User: A phenylalanine at the very end of the target chain sits in the binding site of this Cyanovirin-N domain-containing protein from Hypoxylaceae. How does a 77-residue minibinder meet it?

Target: MKSLTNIFVATLGVTNGLANAQGLVTNCTWQTGFMSGSFLGMYCNNNNWAEYSYDWTWLDTNLCLTNYGGKLYPYVSGSYWSTCGNCAVRGSNVNYMLTCDCLNADGHFASSNYDLNRVVWNHDGILGCFNHIGNKTEKGPF

Starting binder: DEDLEELSESLKEIFDEVLEEFLEKYKDSKEPITMPDIQNFLQDDFSDVVDSLTPEEYFLFEKAMFKVTKEKRKENQ

Advisor: That residue, target F142, meets P55, E56 and F59 of binder helix 4. The same helix runs across target T29, Q31, T32, Y43 and Y54 toward the loop holding A50 and Y52. Binder helix 2 reaches target C28, W30, Y54 and N93. All structures and binding effects here are computed, with no experimental measurements behind them. Each variant is compared with the parent, the best design up to that point.

User: What does V50->M + F59->K + E62->R + F66->Y do to the binder?

Advisor: This variant is predicted to bind far worse, with no reliable pose. In the parent, binder F59 rests against target T32, Y43, Y54 and F142, and E62 hydrogen-bonds to target T29. Adding a charge to that aromatic patch and reversing the one beside T29 are plausible causes, though neither is tested alone.

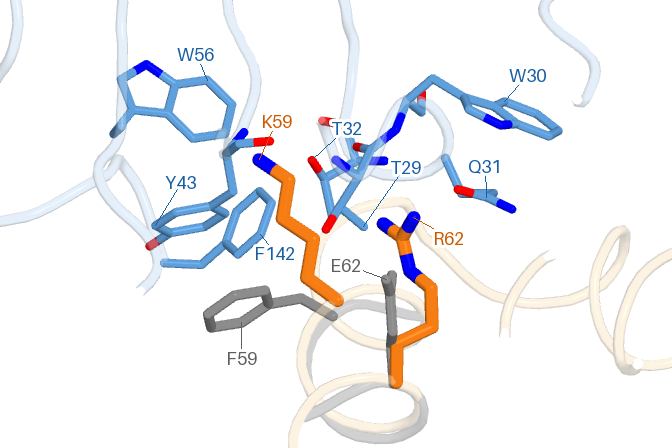
F59->K and E62->R are overlaid on the parent's pose near target T29, Y43 and F142, with old side chains gray, new ones orange and target residues blue. These views use one predicted model apiece and draw its polar contacts as dashes; some don't hold up in repeat predictions, and the text doesn't count them.

User: What about Q43->F?

Advisor: Q43->F is predicted to be tolerated, with no real gain, so the parent stays. The ring lies against target W30 and N93 just as the glutamine does, suggesting that aromatic character adds little here.

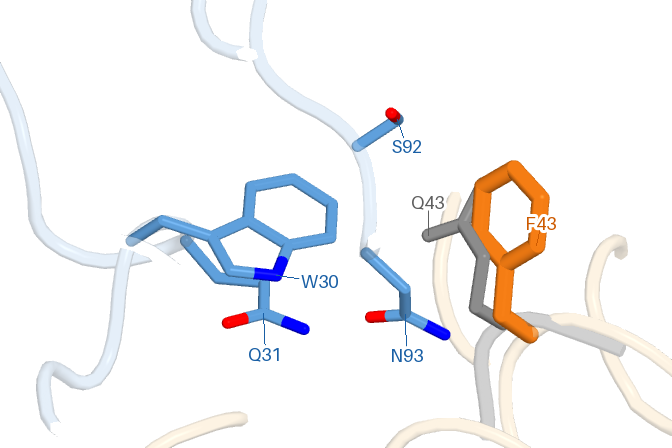
Q43->F is shown beside target W30 and N93.

User: And D44->S + P55->D + E56->D + K63->R?

Advisor: Predicted affinity is far lower, and no dependable pose emerges. Binder P55 and E56 normally touch target F142, while K63 leans on target Y54. Short, charged aspartates probably make poor partners for the F142 ring, but the individual effects are unresolved.

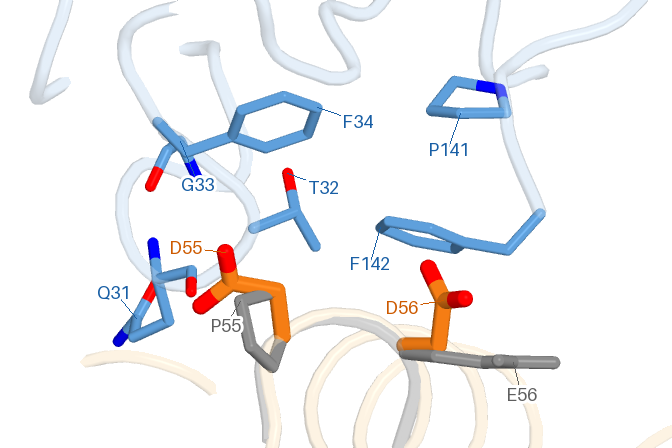
P55->D and E56->D are overlaid on the parent's pose near target T32 and F142.

User: How does E57->D + K70->R fare?

Advisor: It outperforms the parent by a wide margin in silico, and both mutations carry forward. Binder R70 keeps the lysine's hydrogen bond to the target A50 backbone and adds contact with W49, whose ring suits a flat guanidinium group. Binder position 57 has no lasting target contact either way, yet its share of the gain cannot be excluded.

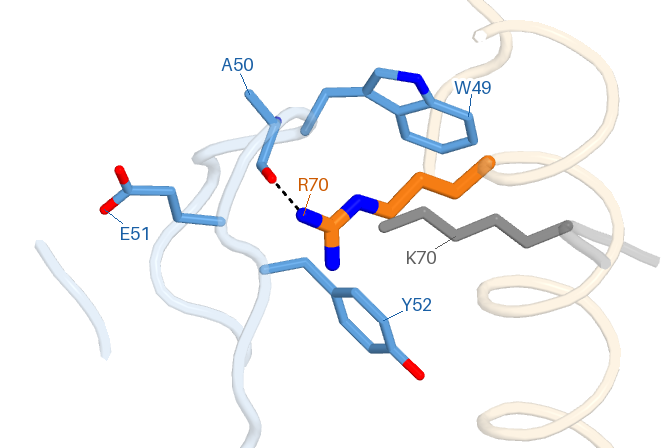
K70->R is shown with target W49, A50 and Y52.

User: What happens with E31->K + E62->M?

Advisor: The pair is predicted to be severely damaging, leaving the pose uncertain. Binder E31 makes no regular contact, whereas E62 in this parent hydrogen-bonds to target T29 and Y54. Methionine cannot replace a carboxylate between those hydroxyls, making it the likelier cause.

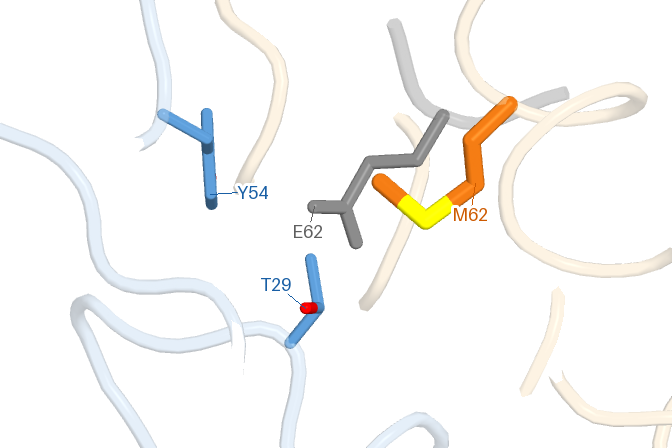
E62->M is shown near target T29 and Y54.

User: And F59->M alone?

Advisor: F59->M scores far below the parent in the predictions and yields no trustworthy pose. The phenylalanine sits among target T29, T32, Y43, Y54 and F142. Methionine is also hydrophobic, so shape or rigidity seems to matter as well.

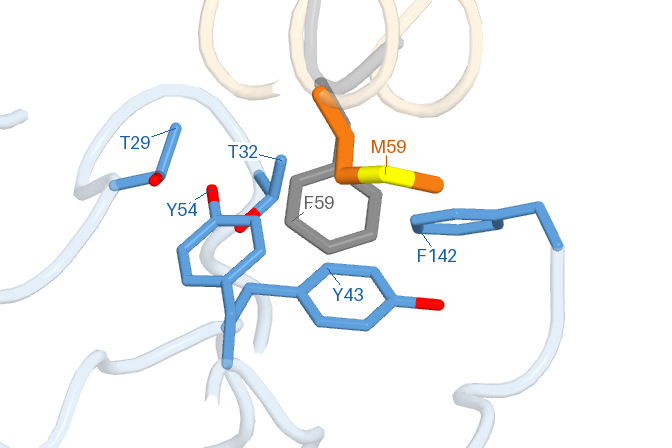
F59->M is shown among target T29, T32, Y43, Y54 and F142.

User: What does E2->Q + E31->Y + Q39->N + Q43->F give?

Advisor: It is predicted to bind much worse. Binder positions 2 and 31 stay off the target, and F43 rests on target W30 and N93. Binder N39 hydrogen-bonds to N93 but loses the glutamine's bond to the target C28 backbone. Since Q43->F alone is neutral in the starting design, the shorter reach at 39 is a reasonable suspect.

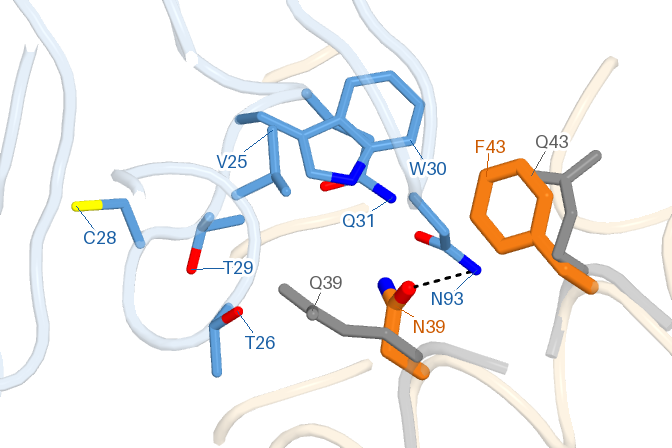
Q39->N and Q43->F are shown near target C28, W30 and N93.

User: What about Q39->K?

Advisor: Q39->K is predicted to be advantageous and joins the parent. Lysine retains the bond to the target C28 backbone, plausibly a good match for its long, charged donor, and its own backbone still bonds to target N93. Elsewhere, binder P55 gains contact with target T32, and R70 with Y52, so the benefit may involve a small change in seating.

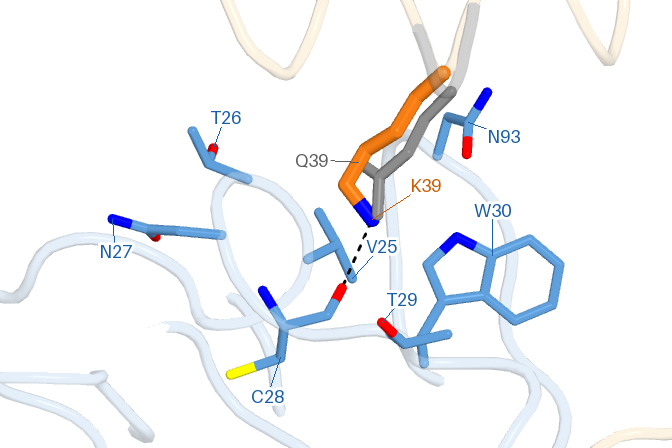
Q39->K is shown with target C28, W30 and N93.

User: And P55->F?

Advisor: With P55->F, predicted affinity is much lower and the pose becomes unreliable. The compact proline in helix 4 fits against target T32 and F142. A phenyl ring may be too bulky there, or the helix may need proline's constrained backbone.

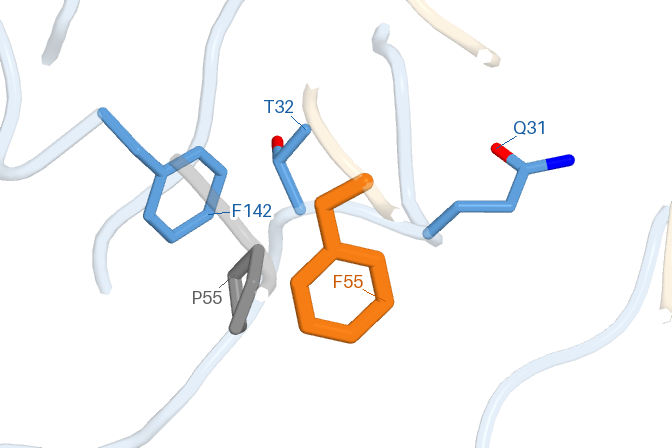
P55->F is shown beside target T32 and F142.

User: What does P36->A do?

Advisor: P36->A leaves predicted binding about the same and is not adopted. The helix 2 proline touches target T26 and alanine does not, so that contact appears dispensable.

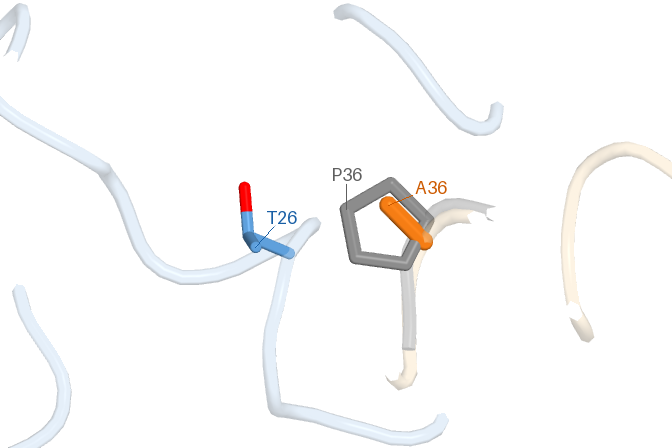
P36->A is shown next to target T26.

User: How about M35->A + E56->D?

Advisor: This variant underperforms badly in silico. Binder M35 lies against target N27, N45 and Y54, whereas alanine only grazes T26. Binder D56 still meets target F142, but F59 loses contact with target T32 and E62 no longer nestles against T29. Removing bulk at 35 may loosen the neighbouring interface, although D56 could contribute.

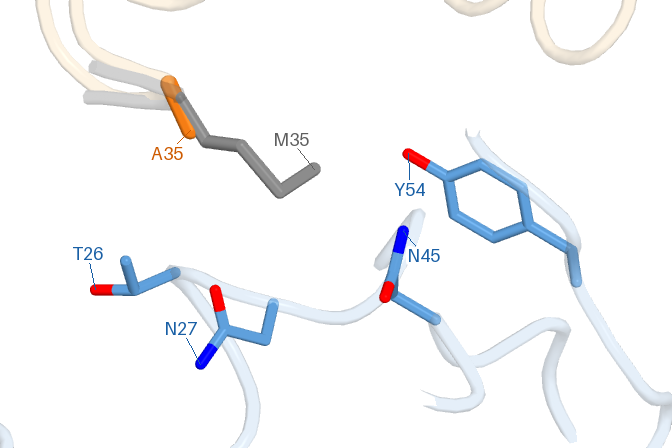
M35->A is shown near target T26, N27, N45 and Y54.

User: And M35->L + E56->K + F59->L + F66->L?

Advisor: The set is predicted to bind better and becomes the parent. Binder L35 keeps only target N27, and K56 still touches F142. Binder L59 holds target T29, Y43 and Y54 but gives up T32, while L66 trades target Y52 for W49. Lysine might favor the F142 ring or its terminal carboxylate, and branched leucine may fit at 59 where methionine does not. The contacts alone do not explain the gain, and no single mutation can be credited.

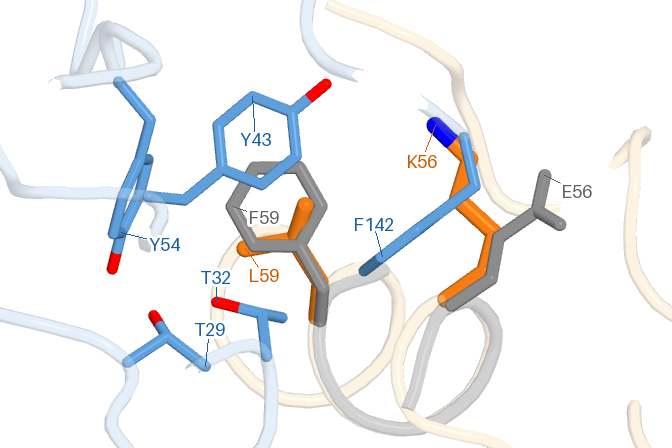
F59->L and E56->K are shown with target T29, Y43, Y54 and F142.

User: What comes of L35->H + K39->I + L59->E + E62->L?

Advisor: It scores far below the parent computationally, without a credible pose. Binder I39 cannot donate a side-chain bond to target C28, L62 cannot bond to T29 or Y54, and E59 brings charge to the tyrosine patch. Any of these could be enough.

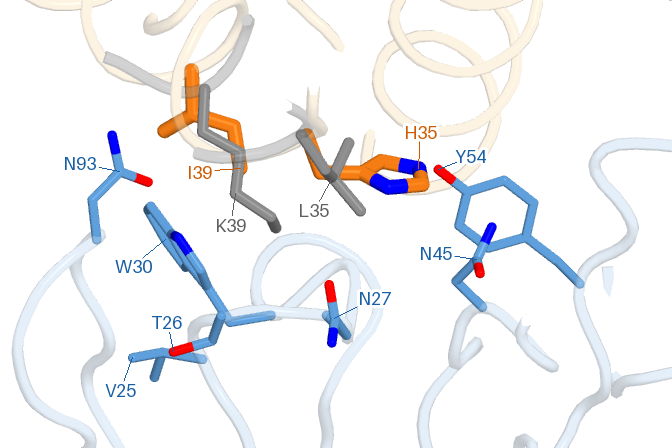
L35->H and K39->I are overlaid on the parent's pose near target N27, W30 and N93.

User: And E62->T by itself?

Advisor: E62->T is predicted to be very damaging, and no convincing pose remains. Threonine is polar but short and uncharged, so the bonds to target T29 and Y54 likely need glutamate's reach, its carboxylate or both.

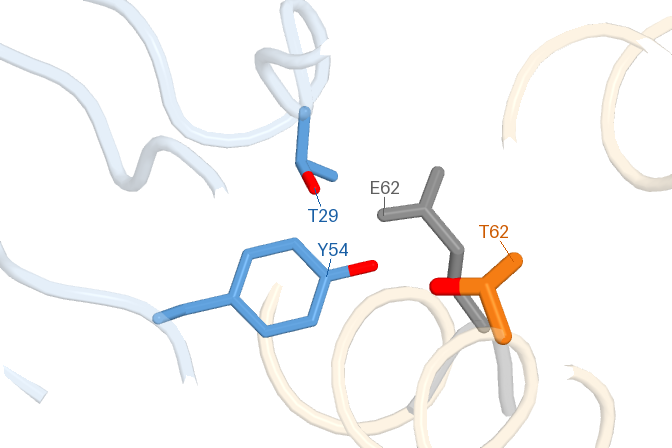
E62->T is shown near target T29 and Y54.

User: What about Q43->R + P55->E + L59->I + E62->F?

Advisor: Predicted affinity is again far lower, with the pose unresolved. Binder Q43 only brushes the target, but the other mutations alter the proline beside target F142, the leucine on Y43 and the glutamate at T29. Losing E62 could suffice, so this says little about isoleucine at 59.

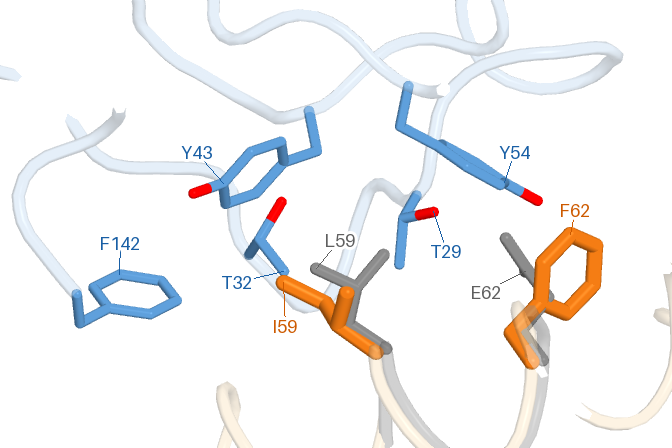
L59->I and E62->F are overlaid on the parent's pose near target T29, Y43 and Y54.

User: How does L35->Q + Y58->H + E62->I + R70->Y compare?

Advisor: It underperforms heavily in silico and has no clear pose. In the parent, binder Y58 covers target T29 and Q31 and hydrogen-bonds to Q31. Histidine may not reach as far, but the loss of E62's bonds obscures its effect and those at 35 and 70.

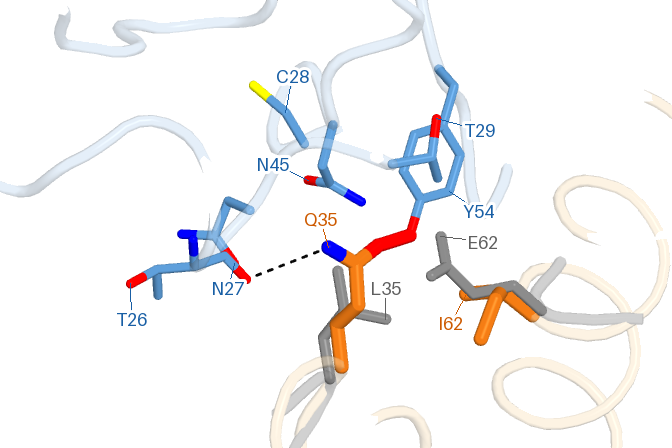
L35->Q and E62->I are shown near target N27, T29 and Y54.

User: And D1->R + N40->F + E62->L + R70->M?

Advisor: This combination is predicted to bind far worse, with no settled pose. It removes the side chains that bond binder N40 to target N93, E62 to T29 and Y54, and R70 to the W49 backbone. The result fits a need for E62 without isolating it.

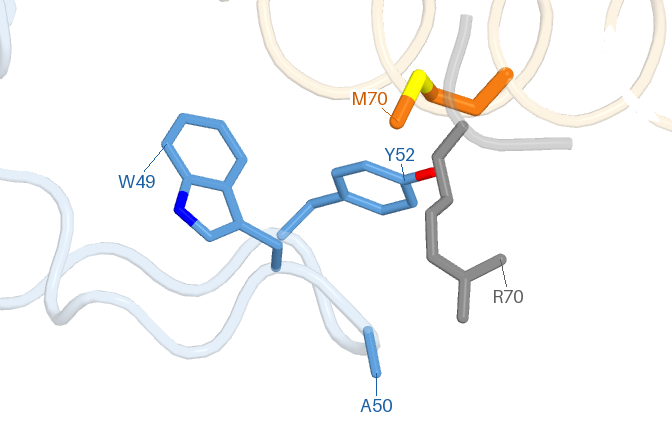
R70->M is shown near target W49, A50 and Y52.

User: What does R70->S do?

Advisor: R70->S scores about level with the parent in the predictions, so arginine stays. Serine gives up both the bond to the target W49 backbone and the contact with Y52. These appear optional in this parent, which cautions against crediting arginine alone for the earlier gain.

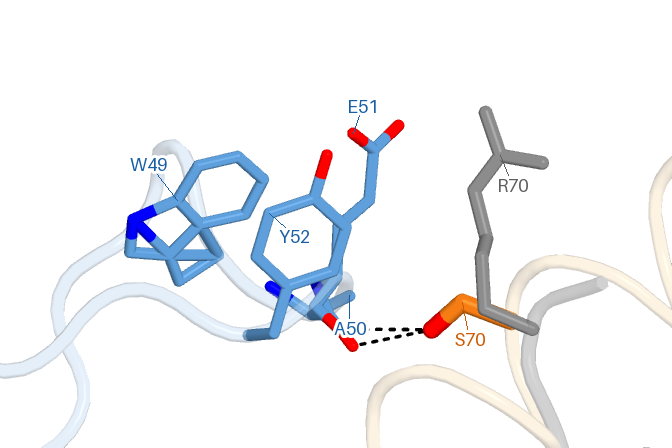
R70->S is shown near target W49, A50 and Y52.

User: Which design comes out best overall?

Advisor: It carries M35->L + Q39->K + E56->K + E57->D + F59->L + F66->L + K70->R. It is predicted to bind far better than the start, and its modelled interface is confident.

Best design: DEDLEELSESLKEIFDEVLEEFLEKYKDSKEPITLPDIKNFLQDDFSDVVDSLTPKDYLLFEKAMLKVTREKRKENQ

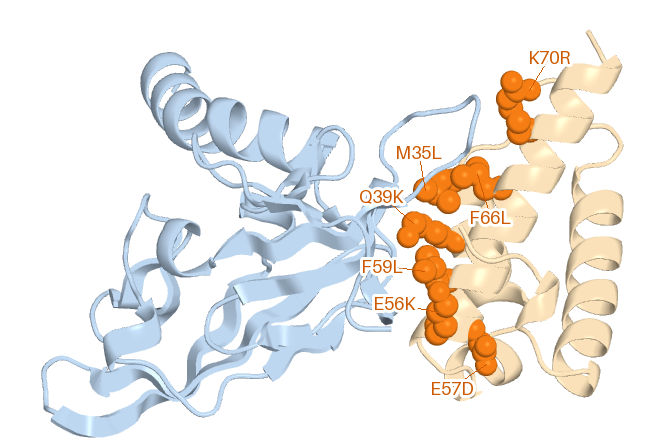
The whole final complex shows the target in pale blue and the binder in pale orange, with side chains that differ from the start as orange spheres.

User: So what does this target want from a binder?

Advisor: The predictions favor glutamate at binder 62, bonded to target T29 and Y54, and every variant replacing it fares much worse. They also favor leucine or phenylalanine at 59 against target Y43 and Y54, proline at 55 beside T32 and F142, and a long donor at 39, preferably lysine, for the C28 backbone.

The best model has further support from binder L35 on target N27, N40 on N93, K56 on F142, Y58 on Q31, K63 on Y54 and L66 on W49, though none is tested alone. Binder positions 36, 43 and 70 each tolerate the one substitution made on its own.

The clearest changes to avoid are threonine at 62, methionine at 59 and phenylalanine at 55. With less certainty, the predictions also disfavor other replacements at 62, charge at 55 or 59, alanine at 35 and a shorter side chain at 39.